The target is an Lsm domain-containing protein from Venturia, possibly a single domain of it.

Target sequence: MDPYTYLMQFVNQTLRIEIHDERFFIGRLKCVDQGCNLILVGTHEYRPPTDVQDQRRLITLGRHPTGHIPYESRFVGLVVIPKTQQRRLELEQQASDTNARAPFQLSPHGDHREPLRLV

Starting nanobody, numbered sequentially along the chain: QVQLVESGGGLVQAGGSLRLSCAASGRTSGISTMAWFRQAPGKEREFVAAVYLRGLADYADSVKGRFTISRDNAKNTVFLQMNSLKPEDTAVYYCAAMRLLTQDLSEEEFAYWGQGTQVTVSS

Modelled complex:
Amino acid sequence: MDPYTYLMQFVNQTLRIEIHDERFFIGRLKCVDQGCNLILVGTHEYRPPTDVQDQRRLITLGRHPTGHIPYESRFVGLVVIPKTQQRRLELEQQASDTNARAPFQLSPHGDHREPLRLV
Amino acid sequence: QVQLVESGGGLVQAGGSLRLSCAASGRTSGISTMAWFRQAPGKEREFVAAVYLRGLADYADSVKGRFTISRDNAKNTVFLQMNSLKPEDTAVYYCAAMRLLTQDLSEEEFAYWGQGTQVTVSS
């Protein structure tokens, strides 16, 4: 299956997209072009703290105070993620996984209004 | 965390059929692709079939036309219908799942694995 047809399966789904500078974006996939660039709407940007590597080390050692790394978030609305920036793509949430109506759920279970927890 | 539990394995005569099931539980909302792998005695684990979120599937050449993979997203369950079974299909069959949106079906891309179910095909 070609990459464009594969990605078209996820139009109108909420995606988590990690890019090469360790930021990630959570938004609804609106469009995919033939170059597999992704257009997200309703998008939040998540930026790691400057000491993210130190905090990851503490989590690995079981010594992190909270067990998750606080990312800074901001609303950015409409964003285009070029194919060349797409390091890691995940499906963020589906309403069928919960007993309550929830349009968003961070995967692996960061709140997009709260610092993201490591997987 | 996602847990995968396989069922439906057993002993069957060559030419027979079996249907394997794999139930996913836990945080299943982020599962994109589910797959079956198998490992025969003394061999490396090999890809069998994968089913994408919307039901499209890929198969290993050795099972194409004989096996059918499907999923029920409402029940978070994947199935493998195995027809025209051969002795070389004898293996432990593993259910696997990934969160990634990738078409790379290498076993390294699958984060979650079941315990396996034995399928034995006698001549």

All structures here are predicted, and every effect on binding is judged from those models rather than measured.

## Design 1: T33S+L100K+L101Y

Judged against the starting nanobody, our first reference, T33S+L100K+L101Y has a far looser predicted hold. In the reference, CDR1's T33 grazes target Y6, and CDR3's L100 lies against target R88 and E90. Binder L101 nestles among target F10, L15, L89 and E90, hydrogen bonding backbone to backbone with L89. The variant has no reliable pose, and blame can't be divided among the mutations.

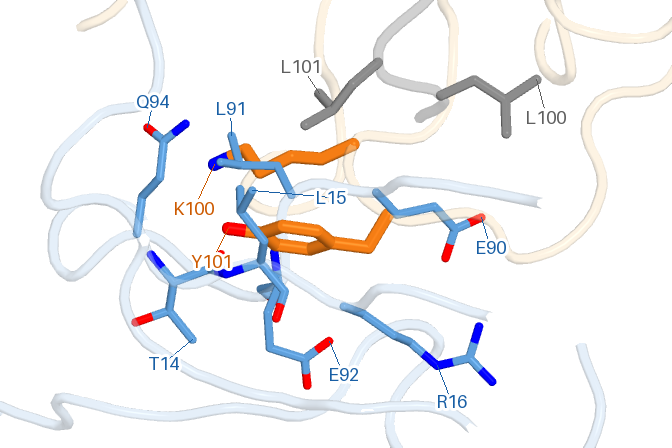
L100K+L101Y overlaid on the reference pose near target L15, E90 and L91, with old side chains gray, new ones orange and target residues blue. Only one of the repeated predictions is pictured each time, with dashes for its possible hydrogen bonds; some don't hold up in repeat predictions, and the text doesn't count them.

## Design 2: G30M+L101M+T102M

G30M+L101M+T102M performs much worse than the reference in the prediction. Binder G30 originally skims target L91 and D97, while T102 makes a backbone hydrogen bond to target Y6. Methionine adds bulk at both sites and flexibility at 101. Any of these could matter, but the model can't place the variant with confidence.

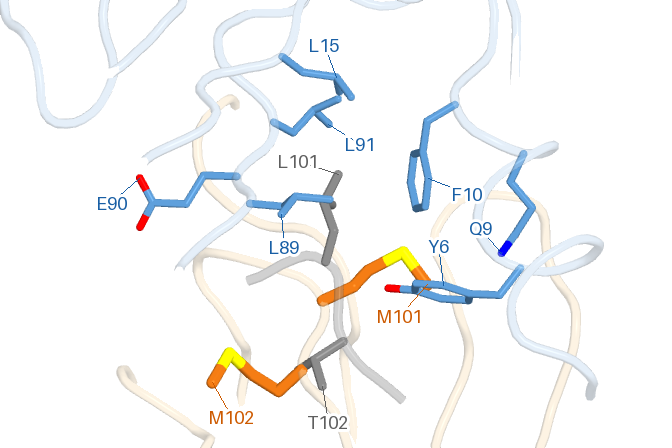
L101M+T102M overlaid on the reference pose near target Y6, F10 and L89.

## Design 3: L56W

L56W seemingly leaves predicted affinity about the same. In CDR2, leucine touches target M1, and tryptophan extends that to T5 and Q9. Covering more surface brings no evident benefit here, so L56 stays.

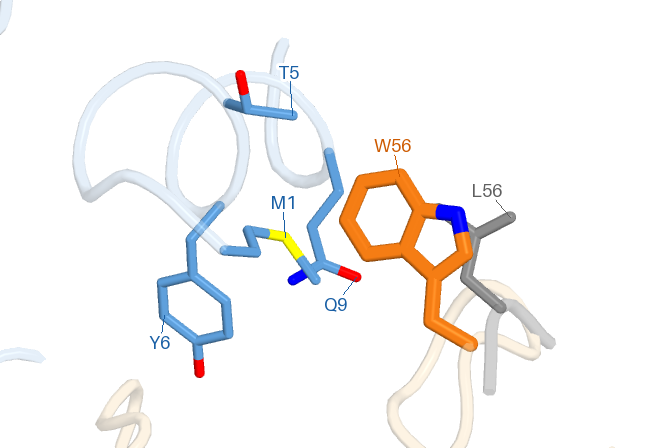
L56W beside target M1, T5 and Q9.

## Design 4: R54Y

Next is R54Y, a tighter predicted binder that becomes the reference. CDR2's arginine hydrogen bonds with target Q9, whereas tyrosine rests against Q9 and F10, where aromatic contact may compensate for the lost bonds. The pose also shifts, separating binder Y52, L53 and L101 from target M1, F10 and L15 respectively, so the ring may not be the whole explanation.

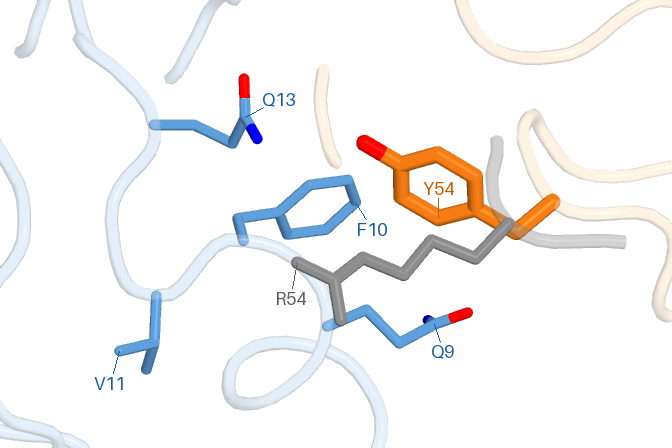
R54Y beside target Q9 and F10.

## Design 5: Q103R

The model says Q103R greatly weakens the interface. CDR3's Q103 lies against target M1 and Y6 and hydrogen bonds to the M1 backbone. With arginine, no dependable pose emerges. A long, charged side chain may be a poor match for this patch.

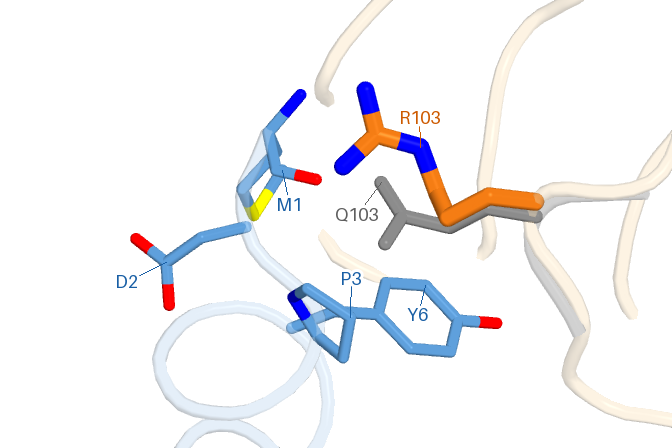
Q103R overlaid on the reference pose near target M1, P3 and Y6.

## Design 6: Q103L

Q103L seems to help predicted binding and is carried forward. Leucine gives up the hydrogen bond to target M1 but fits against M1, D2, P3 and Y6. Binder Y52 regains target M1, while T102 loses its bond to target Y6. Burying the target's methionine, proline and tyrosine surfaces is probably worth more than the polar contacts.

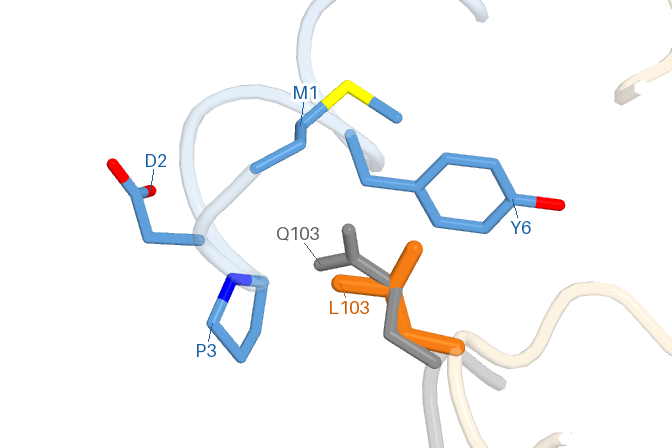
Q103L beside target M1, D2, P3 and Y6.

## Design 7: Y54T+A57T+T102S

Compared with the reference, Y54T+A57T+T102S has a much looser modelled hold. Binder T54 hydrogen bonds to target Q9 but lacks tyrosine's contact with F10. Binder position 57 has no stable target contact either way, and 102 still only brushes target Y6. The smaller side chain at 54 is a plausible cause, though it isn't tested alone.

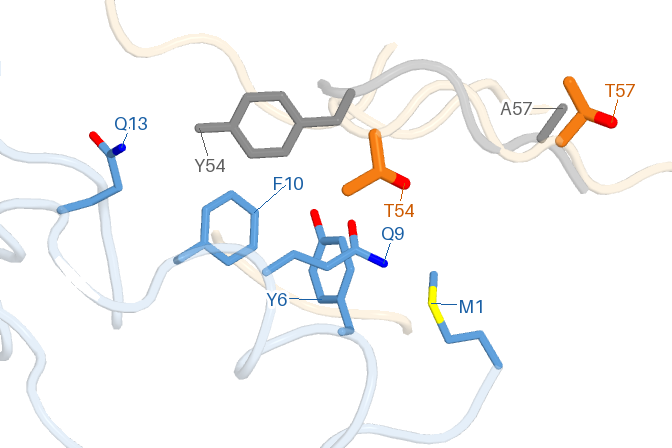
Y54T+A57T near target Y6, Q9 and F10.

## Design 8: L101H

L101H performs far worse than the reference in the model. Binder L101 sits among target F10, L89, E90 and L91, and histidine yields no trustworthy pose. A polar ring probably suits this mostly hydrophobic site poorly.

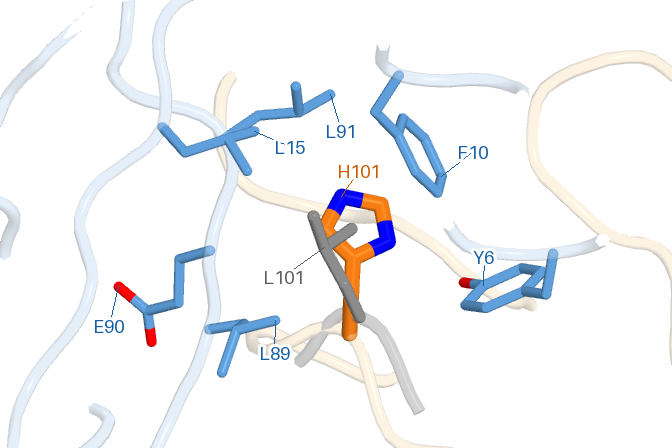
L101H overlaid on the reference pose near target F10, L89 and L91.

## Design 9: L101F

With L101F, predicted affinity is apparently much lower than the reference's. Phenylalanine is hydrophobic like leucine, yet the model finds no convincing complex. The site between target F10 and L89 seems to select for shape too, and a rigid ring may not fit.

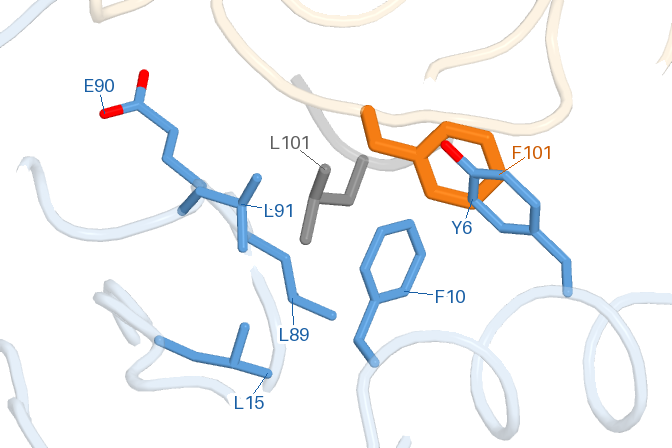
L101F overlaid on the reference pose near target F10, L15 and L89.

## Design 10: S32A+Y54R+L101I

S32A+Y54R+L101I gives a tighter predicted binder and takes over as the reference. In CDR1, S32 has no lasting contact, but alanine meets target F10 and L91. Binder R54 restores the hydrogen bonds with target Q9. Binder I101 keeps leucine's contacts, including the backbone bond to target L89, and adds Y6 and L15.

The pose shifts, bringing binder S29 and I31 into hydrogen bonds with target Q94, while L103 leaves target D2. Better filling around target F10 may explain the gain, but no single mutation can take credit. Notice that reversing the once helpful R54Y is compatible with an improvement in this setting.

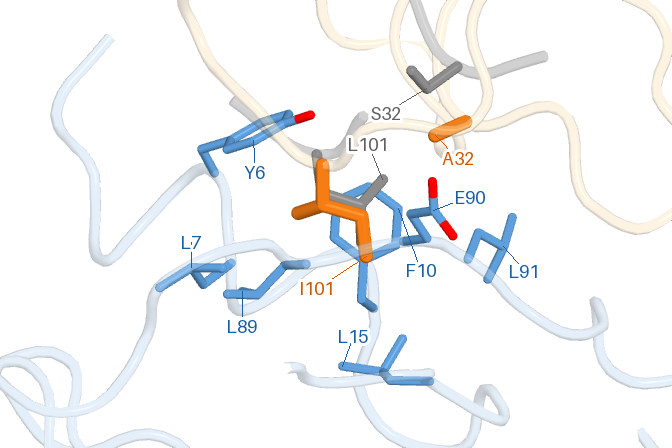
S32A+L101I near target Y6, F10, L15 and L91.

## Design 11: L103K

According to the model, L103K weakens the interface. Lysine hydrogen bonds to the backbone of target M1 and still touches Y6, but loses leucine's close fit against M1 and P3. The CDR1 bonds to target Q94 also disappear. As with glutamine, a hydrogen bond here seems a poor substitute for nonpolar contact.

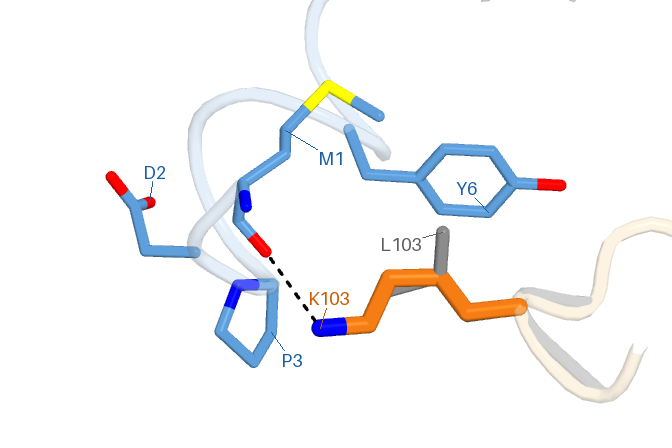
L103K beside target M1, P3 and Y6, with the old binder overlaid on the new pose.

## Design 12: S29G+T33Y+L56I

S29G+T33Y+L56I seems to hurt predicted binding badly. In the reference, binder S29 hydrogen bonds with target Q94, T33 lightly touches target Y6, and L56 contacts target M1 and Q9. Glycine could loosen CDR1, or tyrosine could crowd the interface, but the variant's pose is too uncertain to tell.

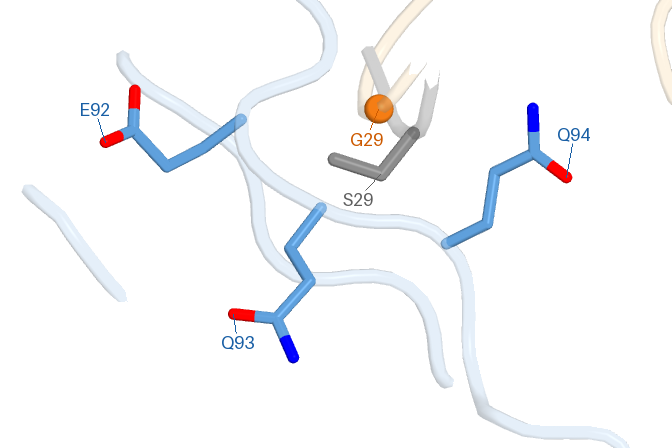
S29G overlaid on the reference pose near target E92, Q93 and Q94.

## Design 13: I101D

Set against the reference, I101D has a far looser predicted hold. No credible pose remains. Aspartate would put a negative charge among target F10, L15, L89 and L91 and next to acidic E90, which is likely costly.

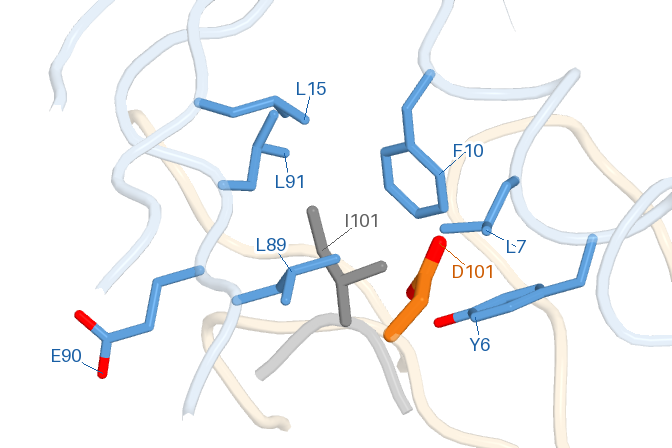
I101D overlaid on the reference pose near target F10, L15 and E90.

## Design 14: T28S+L53G+T102V

T28S+L53G+T102V performs much worse than the reference computationally. Binder T28 only grazes target Q94, T102 makes a backbone bond to target Y6, and CDR2's L53 spans target F10, Q13, L91 and Q94. Removing the leucine side chain is the obvious suspect, but the mutations come together and the variant can't be placed reliably.

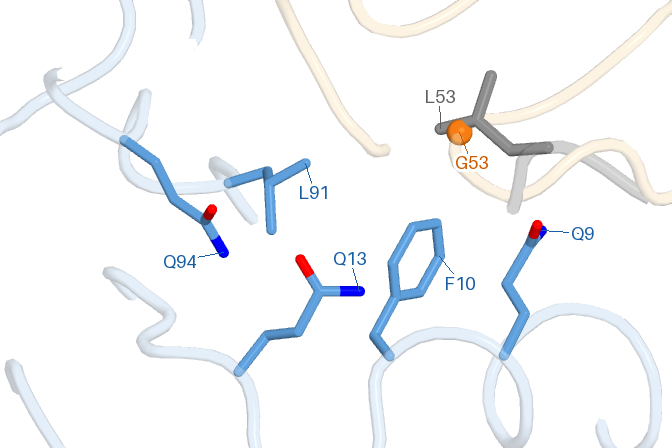
L53G near target F10, Q13, L91 and Q94.

## Design 15: L56D+D58K+M98R+L100I

L56D+D58K+M98R+L100I appears to raise predicted affinity and becomes the reference. Binder D56 keeps touching target M1 and now hydrogen bonds to Q9. Binder I100 retains target R88 but not E90. Neither 58 in CDR2 nor 98 in CDR3 has a steady target contact before or after.

Unchanged binder residues also respond: T33 hydrogen bonds to target Y6, and R99 to the backbone of target L91 and E92. Meanwhile, CDR1 loses some bonding to target Q94, and L53 leaves target Q13. The gain may be partly indirect and belongs to the whole set.

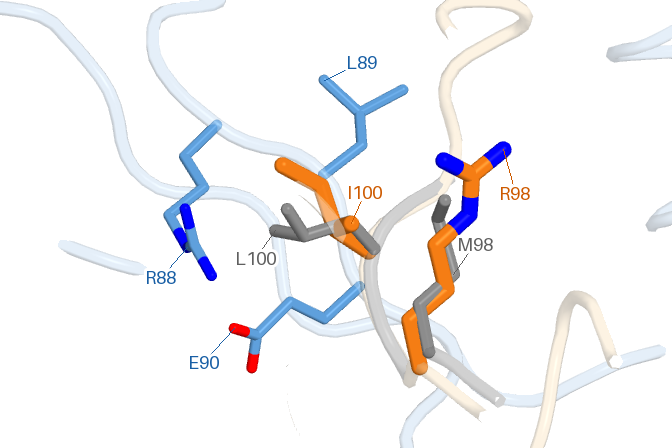
M98R+L100I near target R88, L89 and E90.

## Design 16: I101F

I101F makes a far looser predicted binder than the reference. Isoleucine's contacts, from target Y6 and F10 across to L89 and L91, give way to an unresolved pose. Phenylalanine has now fared badly in place of both leucine and isoleucine, supporting a shape restriction.

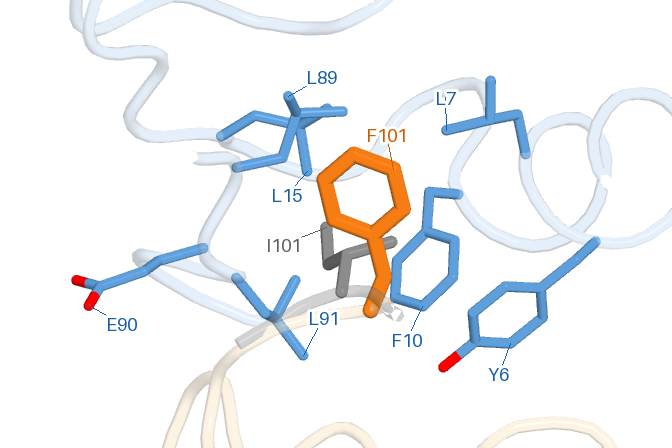
I101F overlaid on the reference pose near target Y6, F10 and L89.

## What the predictions favor

Design 15 is the best overall, with a confidently modelled interface and far better predicted binding than the start. It carries S32A+L56D+D58K+M98R+L100I+L101I+Q103L.

Final sequence: QVQLVESGGGLVQAGGSLRLSCAASGRTSGIATMAWFRQAPGKEREFVAAVYLRGDAKYADSVKGRFTISRDNAKNTVFLQMNSLKPEDTAVYYCAARRIITLDLSEEEFAYWGQGTQVTVSS

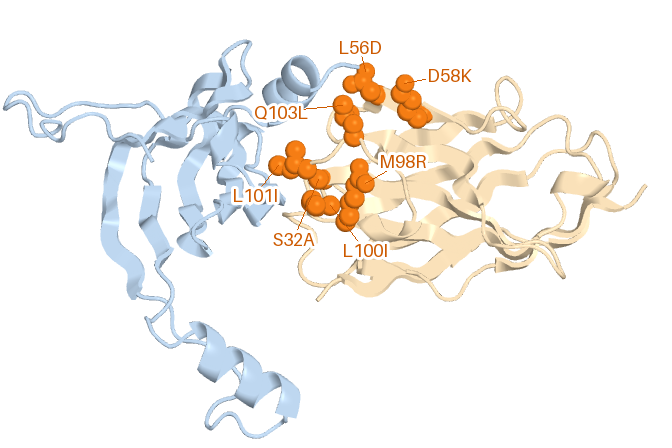
The final complex, with the target pale blue, the binder pale orange and side chains that differ from the start as orange spheres.

The predictions favor branched aliphatic side chains at two CDR3 positions. Binder 101 takes isoleucine or leucine between the target's F10 helix and L89 strand, with a backbone bond to L89. Binder 103 prefers leucine against target M1, P3 and Y6. Nearby, binder A32 and L53 cover target F10, and Y52 covers target M1 and Y6.

Polar contacts surround this core: binder R54 and D56 with target Q9, T33 with target Y6, R99 with the backbone of target L91 and E92, and S29 with target Q94. The evidence for each individually is weaker, and tyrosine also works at 54 in the models.

The predictions argue against rings or negative charge at 101 and long, positively charged side chains at 103. Extra bulk at 56 offers no apparent gain.